Target, an FMN-binding domain protein from Halobacterium: MSSDAPDDQPPADAGVRMTTTQVVAYLRRAGDGVLSLAGAPPLSVPMSFGVTDGPRLVFQCLFGPDSEKATRLSETDSASLVCYDRASPDDWASVVVTGEMAAVEHDAERQAAFAEHADTVSMNVFEEAAAELSVQWYELTPDSMSGRAGGHWTPPTTDDNG

Starting design, a 94-residue minibinder: MKEKFEIKRIEDDEDKLRVEIESESGLEIEAIFDRKEETLIVIGKEDGKEKKVRFRLDDSMYESIVEMIENGLPEFIAQLAFNLLVYQISDQLY

Structure prediction before any mutation:
Amino acid sequence: MSSDAPDDQPPADAGVRMTTTQVVAYLRRAGDGVLSLAGAPPLSVPMSFGVTDGPRLVFQCLFGPDSEKATRLSETDSASLVCYDRASPDDWASVVVTGEMAAVEHDAERQAAFAEHADTVSMNVFEEAAAELSVQWYELTPDSMSGRAGGHWTPPTTDDNG
Amino acid sequence: MKEKFEIKRIEDDEDKLRVEIESESGLEIEAIFDRKEETLIVIGKEDGKEKKVRFRLDDSMYESIVEMIENGLPEFIAQLAFNLLVYQISDQLY
Repeated sequence: MSSDAPDDQPPADAGVRMTTTQVVAYLRRAGDGVLSLAGAPPLSVPMSFGVTDGPRLVFQCLFGPDSEKATRLSETDSASLVCYDRASPDDWASVVVTGEMAAVEHDAERQAAFAEHADTVSMNVFEEAAAELSVQWYELTPDSMSGRAGGHWTPPTTDDNG
Repeated sequence: MKEKFEIKRIEDDEDKLRVEIESESGLEIEAIFDRKEETLIVIGKEDGKEKKVRFRLDDSMYESIVEMIENGLPEFIAQLAFNLLVYQISDQLY
């Protein structure tokens, strides 16, 4: 139902709202988005992520010396994440998650979720510079999740449910 | 995960576990877990270039790796090393 509307059709001129299941499936397929950390000004960083059952988004954060990302994560837990893609004017999708970031312990479940969902590649930043990095796992616990898509967008298939 | 890899070699001795892997795109990766220094060294090689990164492990990562090795799952390190090296970003960029 609707709707008590006579034609029973979804809104024709607006993006389709995703169900929660579609949002989670979209996030698992995307595995990459822009994480925005509260502050003045806000800090926005492209990040790869995995999605655990829950759902919660898990991040493998890499910190070098004097990391602005590490500093912001130490000062606030308030964050949002945006995933977006567009193939054509009618075939697009976007998801916004808001919630709290927290440092978490590394474990096999989080590693598996990251490995399954995260979309990453960048050997091209390979400048022969040796580096020492620390790794800290973080988890975004959603307070809200919303998604919209164009009328020709195809939801992720059930194969993504694993 | 969009790109797959194949484990080419695993060598485990008392001090170090070494895992060699190759991705579908031809990226060669060696991971060296050093039990004494509690570090993971990941070495990537592509198109004649080499990058070596030393990762300092917090207690939870160290314990997770040790547990997986003791459970006979050293391929866990292969996946971790692949993710760490091909992960998009350096903190220095942002």

The site combines a target strand around L133 and V135, a loop carrying M123 and F126, a helix around F114, and a strand surface including S48, Q60 and L62. The binder pairs its fifth strand with the first of these and lays its second helix across the others. All structures and binding effects here come from prediction, and none is measured.

## Mutant 1: L27I+L84P+V86Y

L27I+L84P+V86Y renders the binder far less potent in the prediction, with no reliable bound pose. Originally, binder L27 rests on target M123, binder L84 sits against target Q60 and V135, and binder V86 only grazes the target loop. Proline at 84 plausibly disrupts the second helix, though no replacement is tested alone.

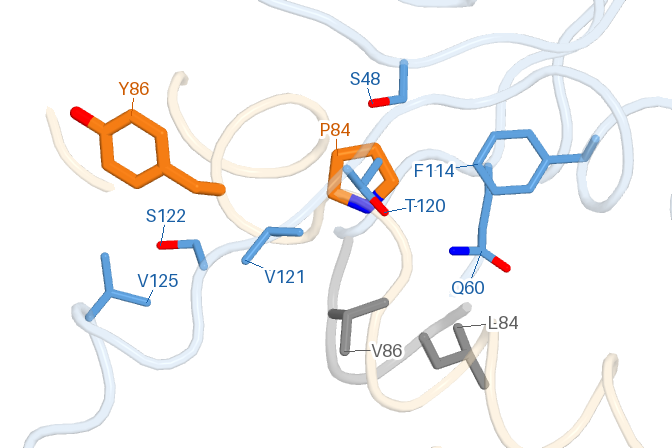
V86Y and L84P, overlaid on the starting pose near target Q60, T120 and V121, with old side chains gray, new ones orange and target residues blue. In every panel, a dashed line is a polar contact in that particular model; the text counts only contacts that most of the models share.

## Mutant 2: E46F+Y87Q+S90K

For E46F+Y87Q+S90K, predicted binding is higher. On the binder's fourth strand, E46 hardly reaches target M123, whereas phenylalanine packs against both M123 and F126, a suitably hydrophobic pair.

In the second helix, Y87 lies against target S48, Q60, L62, F114 and T120. The smaller glutamine touches M47 and L62, and its backbone hydrogen-bond partner on the target is S48 instead of Q60. Binder S90 has no lasting contact, but lysine forms a salt bridge with target D32, hydrogen-bonds to S48 and leans on V121. This mutant cannot apportion the credit, and all three replacements enter the working design.

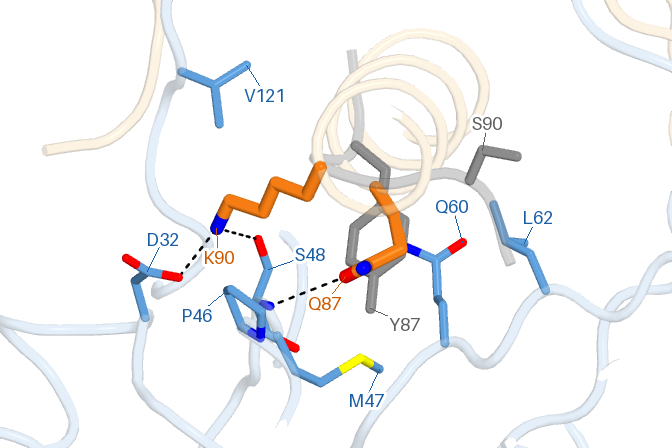
Y87Q and S90K among target D32, M47, S48, L62 and V121.

## Mutant 3: K52E

For the K52E variant, we'd expect binding on par with the working design's. On the binder's fifth strand, lysine skims target A129, and glutamate skims A129 through A131. Neither has a charged partner, which may explain why reversing the charge is tolerated. K52 stays.

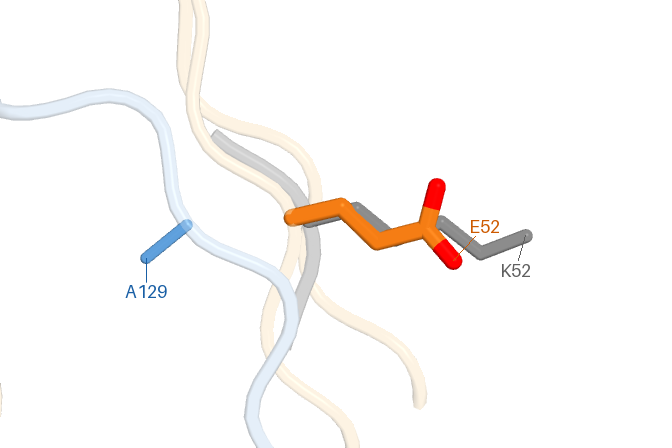
K52E beside target A129.

## Mutant 4: F55Y

Due to F55Y, the modelled interaction is undermined. Both rings, on the fifth strand, pack against target L62, L133 and V135, although binder V53 loses touch with target A129 in the mutant. The added hydroxyl is probably unwelcome among these nonpolar side chains, where it finds no hydrogen bond. F55 is retained.

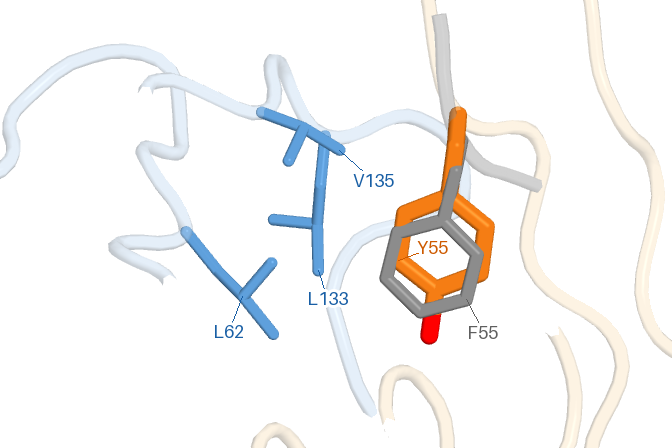
F55Y against target L62, L133 and V135.

## Mutant 5: M61I

M61I leaves the binder neither more nor less potent in the model. From the first helix, methionine contacts target H106 and V135, and isoleucine keeps both while adding W137. Either hydrophobic shape seems to serve, and the working design keeps M61.

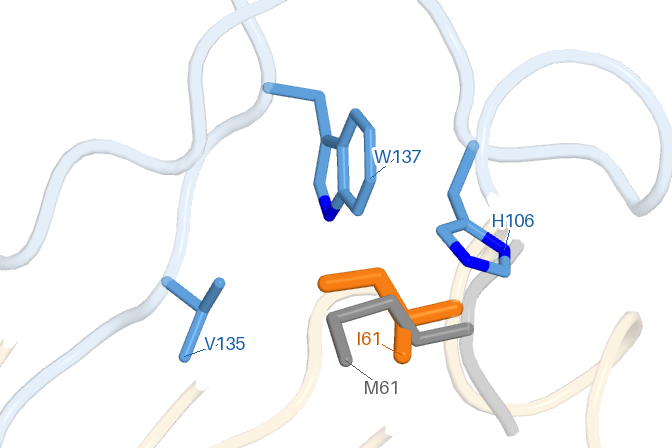
M61I next to target H106, V135 and W137.

## Mutant 6: Q87Y

For Q87Y, which restores the starting residue, computed binding is lower. Glutamine touches target M47 and L62 and hydrogen-bonds to the S48 backbone. Tyrosine instead lies against target S48, F114, D119 and T120, bonding to the A118 backbone, while binder K49 and K51 lose contacts with target F126 and E127. The ring may seat the binder less well despite its broader reach. Glutamine is favored in this background and remains.

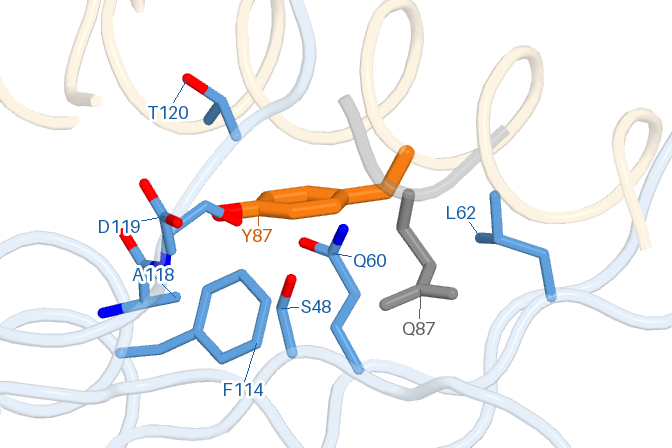
Q87Y amid target S48, L62, F114, A118 and T120.

## Mutant 7: D91F

We'd expect the D91F variant to bind more weakly than the working design. Near the end of the second helix, aspartate forms a salt bridge with target K69, whereas phenylalanine merely brushes V45 and K69. Giving up a charge pair for so little packing is the likely cost, so D91 stays.

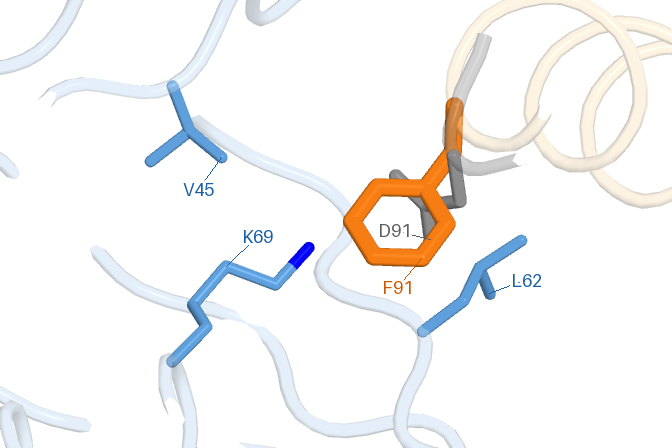
D91F near target V45, L62 and K69.

## Mutant 8: K52R

Due to K52R, the predicted interaction is reinforced. Lysine only skims target A129, and arginine only skims A129 through A131, just as glutamate does. The contacts therefore do not explain the gain. R52 joins the working design.

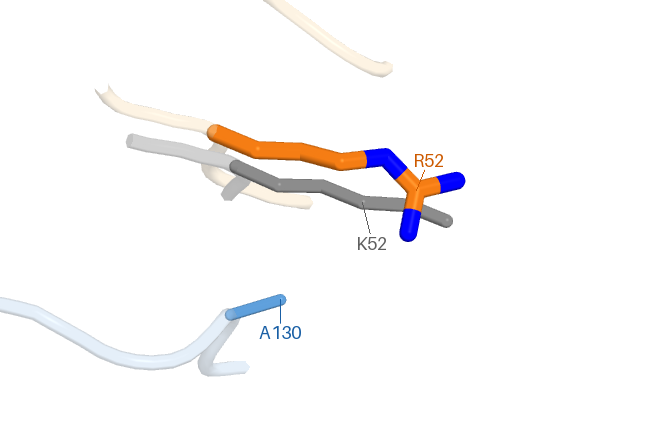
K52R beside target A130.

## Mutant 9: F5N

F5N is predicted to render the binder less potent. Neither residue, on the binder's first strand, makes lasting contact with the target. The phenylalanine may support the binder's own fold, but the interface offers no explanation. F5 is kept.

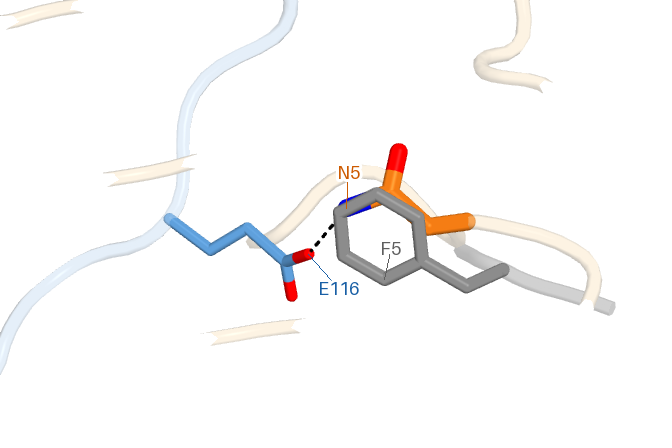
F5N with target E116.

## Mutant 10: L80T+L84R+Q87F

For L80T+L84R+Q87F, modelled binding is far lower, and no dependable pose emerges. All three positions lie on the second helix, where L80 meets target Q111, L84 meets target Q60 and V135, and Q87 meets target M47 and L62. A charge beside V135, a poorer helix former at 80 and a bulky ring at 87 could each contribute. None is carried forward.

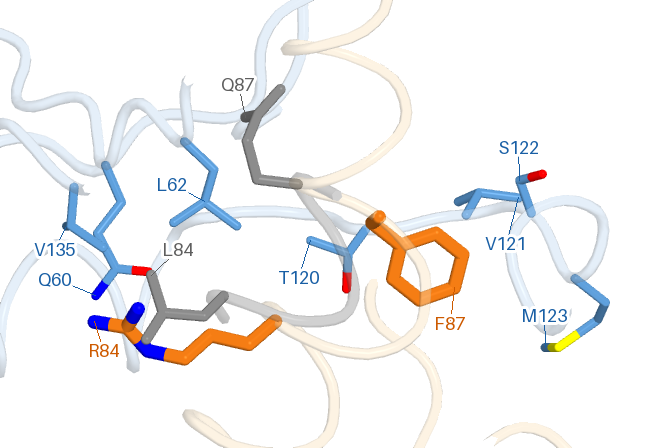
Q87F and L84R near target Q60, L62, T120 and V135.

## Mutant 11: K2M

For the K2M variant, we'd expect weaker binding than the working design's. At the binder's N-terminus, lysine grazes the target helix around E116, and methionine grazes A115 through D119. A positive charge may suit this acidic neighborhood, though such light contacts leave the reason uncertain. K2 remains.

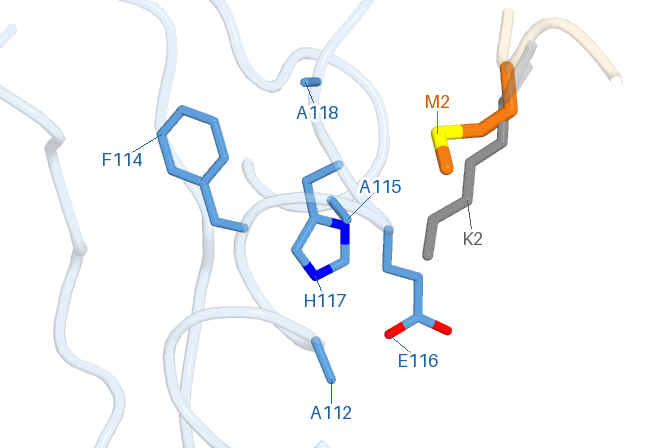
K2M along target A115, E116, H117 and A118.

## Mutant 12: V86M

Due to V86M, the computed interaction is strengthened. From the second helix, valine scarcely reaches target S48 and M123, while methionine packs against T120 and M123. Binder I89 gives up its contact with target M123, and binder K51 gains one with target E128. The longer, flexible side chain probably fills the space beside the loop better, and methionine also suits a helix. M86 is adopted.

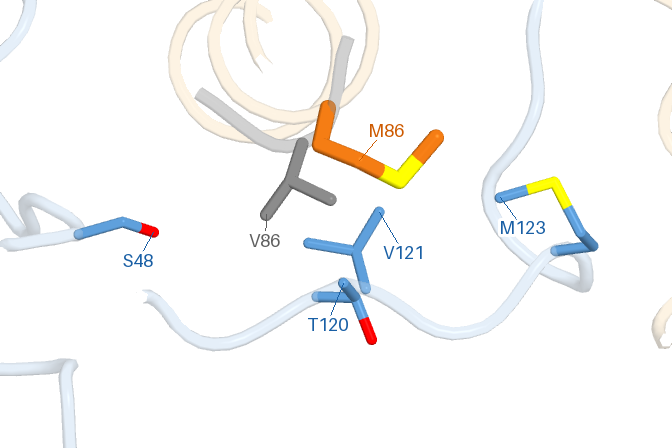
V86M among target S48, T120, V121 and M123.

## Mutant 13: K90L

K90L renders the binder far less potent by prediction. Leucine preserves the packing on target M47 and V121 and adds P46, but it cannot make lysine's salt bridge to D32 or hydrogen bond to S48. The salt bridge between binder K49 and target E127 also disappears. Lysine's charged tip thus appears to be an important anchor, and K90 stays.

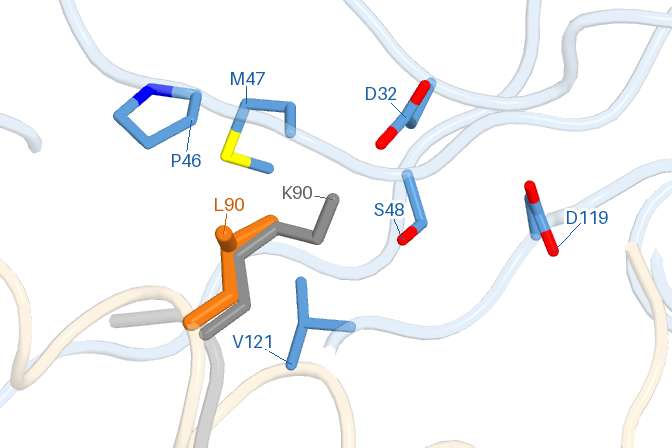
K90L among target D32, P46, M47, S48 and V121.

## Mutant 14: K49R

For K49R, predicted binding is lower. On the fifth strand, lysine packs against target F126 and E128, hydrogen-bonds to the F126 backbone and forms a salt bridge with E127. Arginine still touches F126 but shifts its hydrogen bond to the N124 backbone and loses the salt bridge. The same charge on a larger head group seems to fit this loop poorly, so K49 is retained.

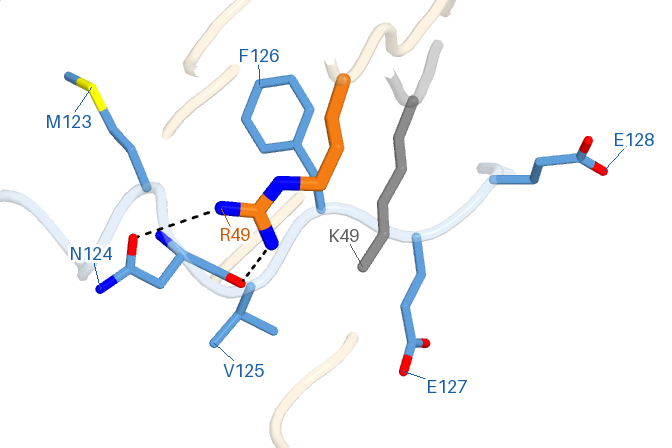
K49R along target N124, F126, E127 and E128.

## Mutant 15: M1I

We'd expect the M1I variant to bind about as well as the working design. The binder's terminal methionine only brushes target T120, and isoleucine makes no lasting contact, so there is apparently little to lose. M1 stays.

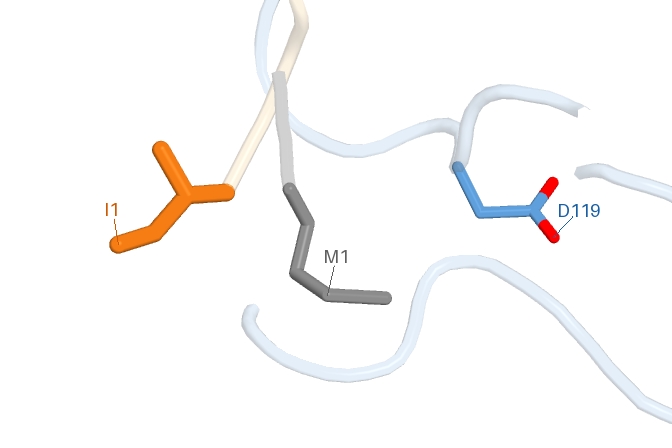
M1I near target D119.

## The resulting design

The best design carries E46F+K52R+V86M+Y87Q+S90K. It has a confidently modelled interface and is predicted to bind far better than the starting design.

Final sequence: MKEKFEIKRIEDDEDKLRVEIESESGLEIEAIFDRKEETLIVIGKFDGKEKRVRFRLDDSMYESIVEMIENGLPEFIAQLAFNLLMQQIKDQLY

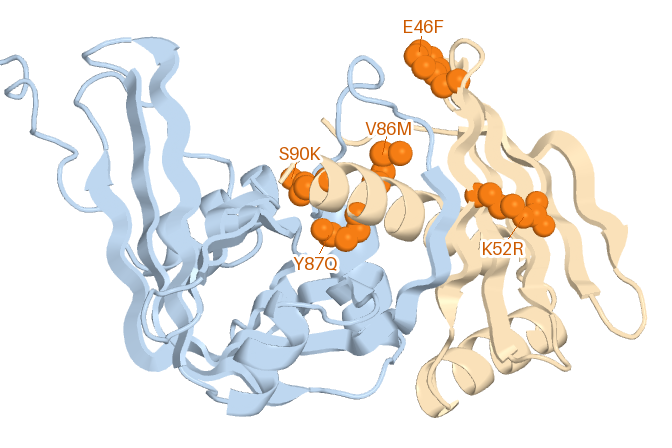
The final complex, with the target pale blue, the binder pale orange and side chains that differ from the start as orange spheres.

## What this target wants

The predictions favor a binder strand, residues 50 to 56, that pairs backbone to backbone with target A129 through V135. Nonpolar side chains accompany it: phenylalanine at 55 against target L62, L133 and V135, methionine or isoleucine at 61, and leucine at 84. Target M123 and F126 form another hydrophobic patch, covered by binder L27 and F46, with M86 reaching target T120 and M123. Of those three, only M86 is shown to help on its own.

The model also favors specific charge pairs: binder K90 with target D32, binder D91 with target K69, and binder K49 with target E127. Glutamine is preferred to tyrosine at 87. Arginine at 52, lysine at 2 and phenylalanine at 5 are favored for reasons the contacts leave unclear.

The predictions argue against trading the salt bridges at 90 and 91 for hydrophobic side chains, adding a hydroxyl at 55, or using arginine at 49. Proline or a charge at 84 is also suspect, although each is seen only alongside other replacements.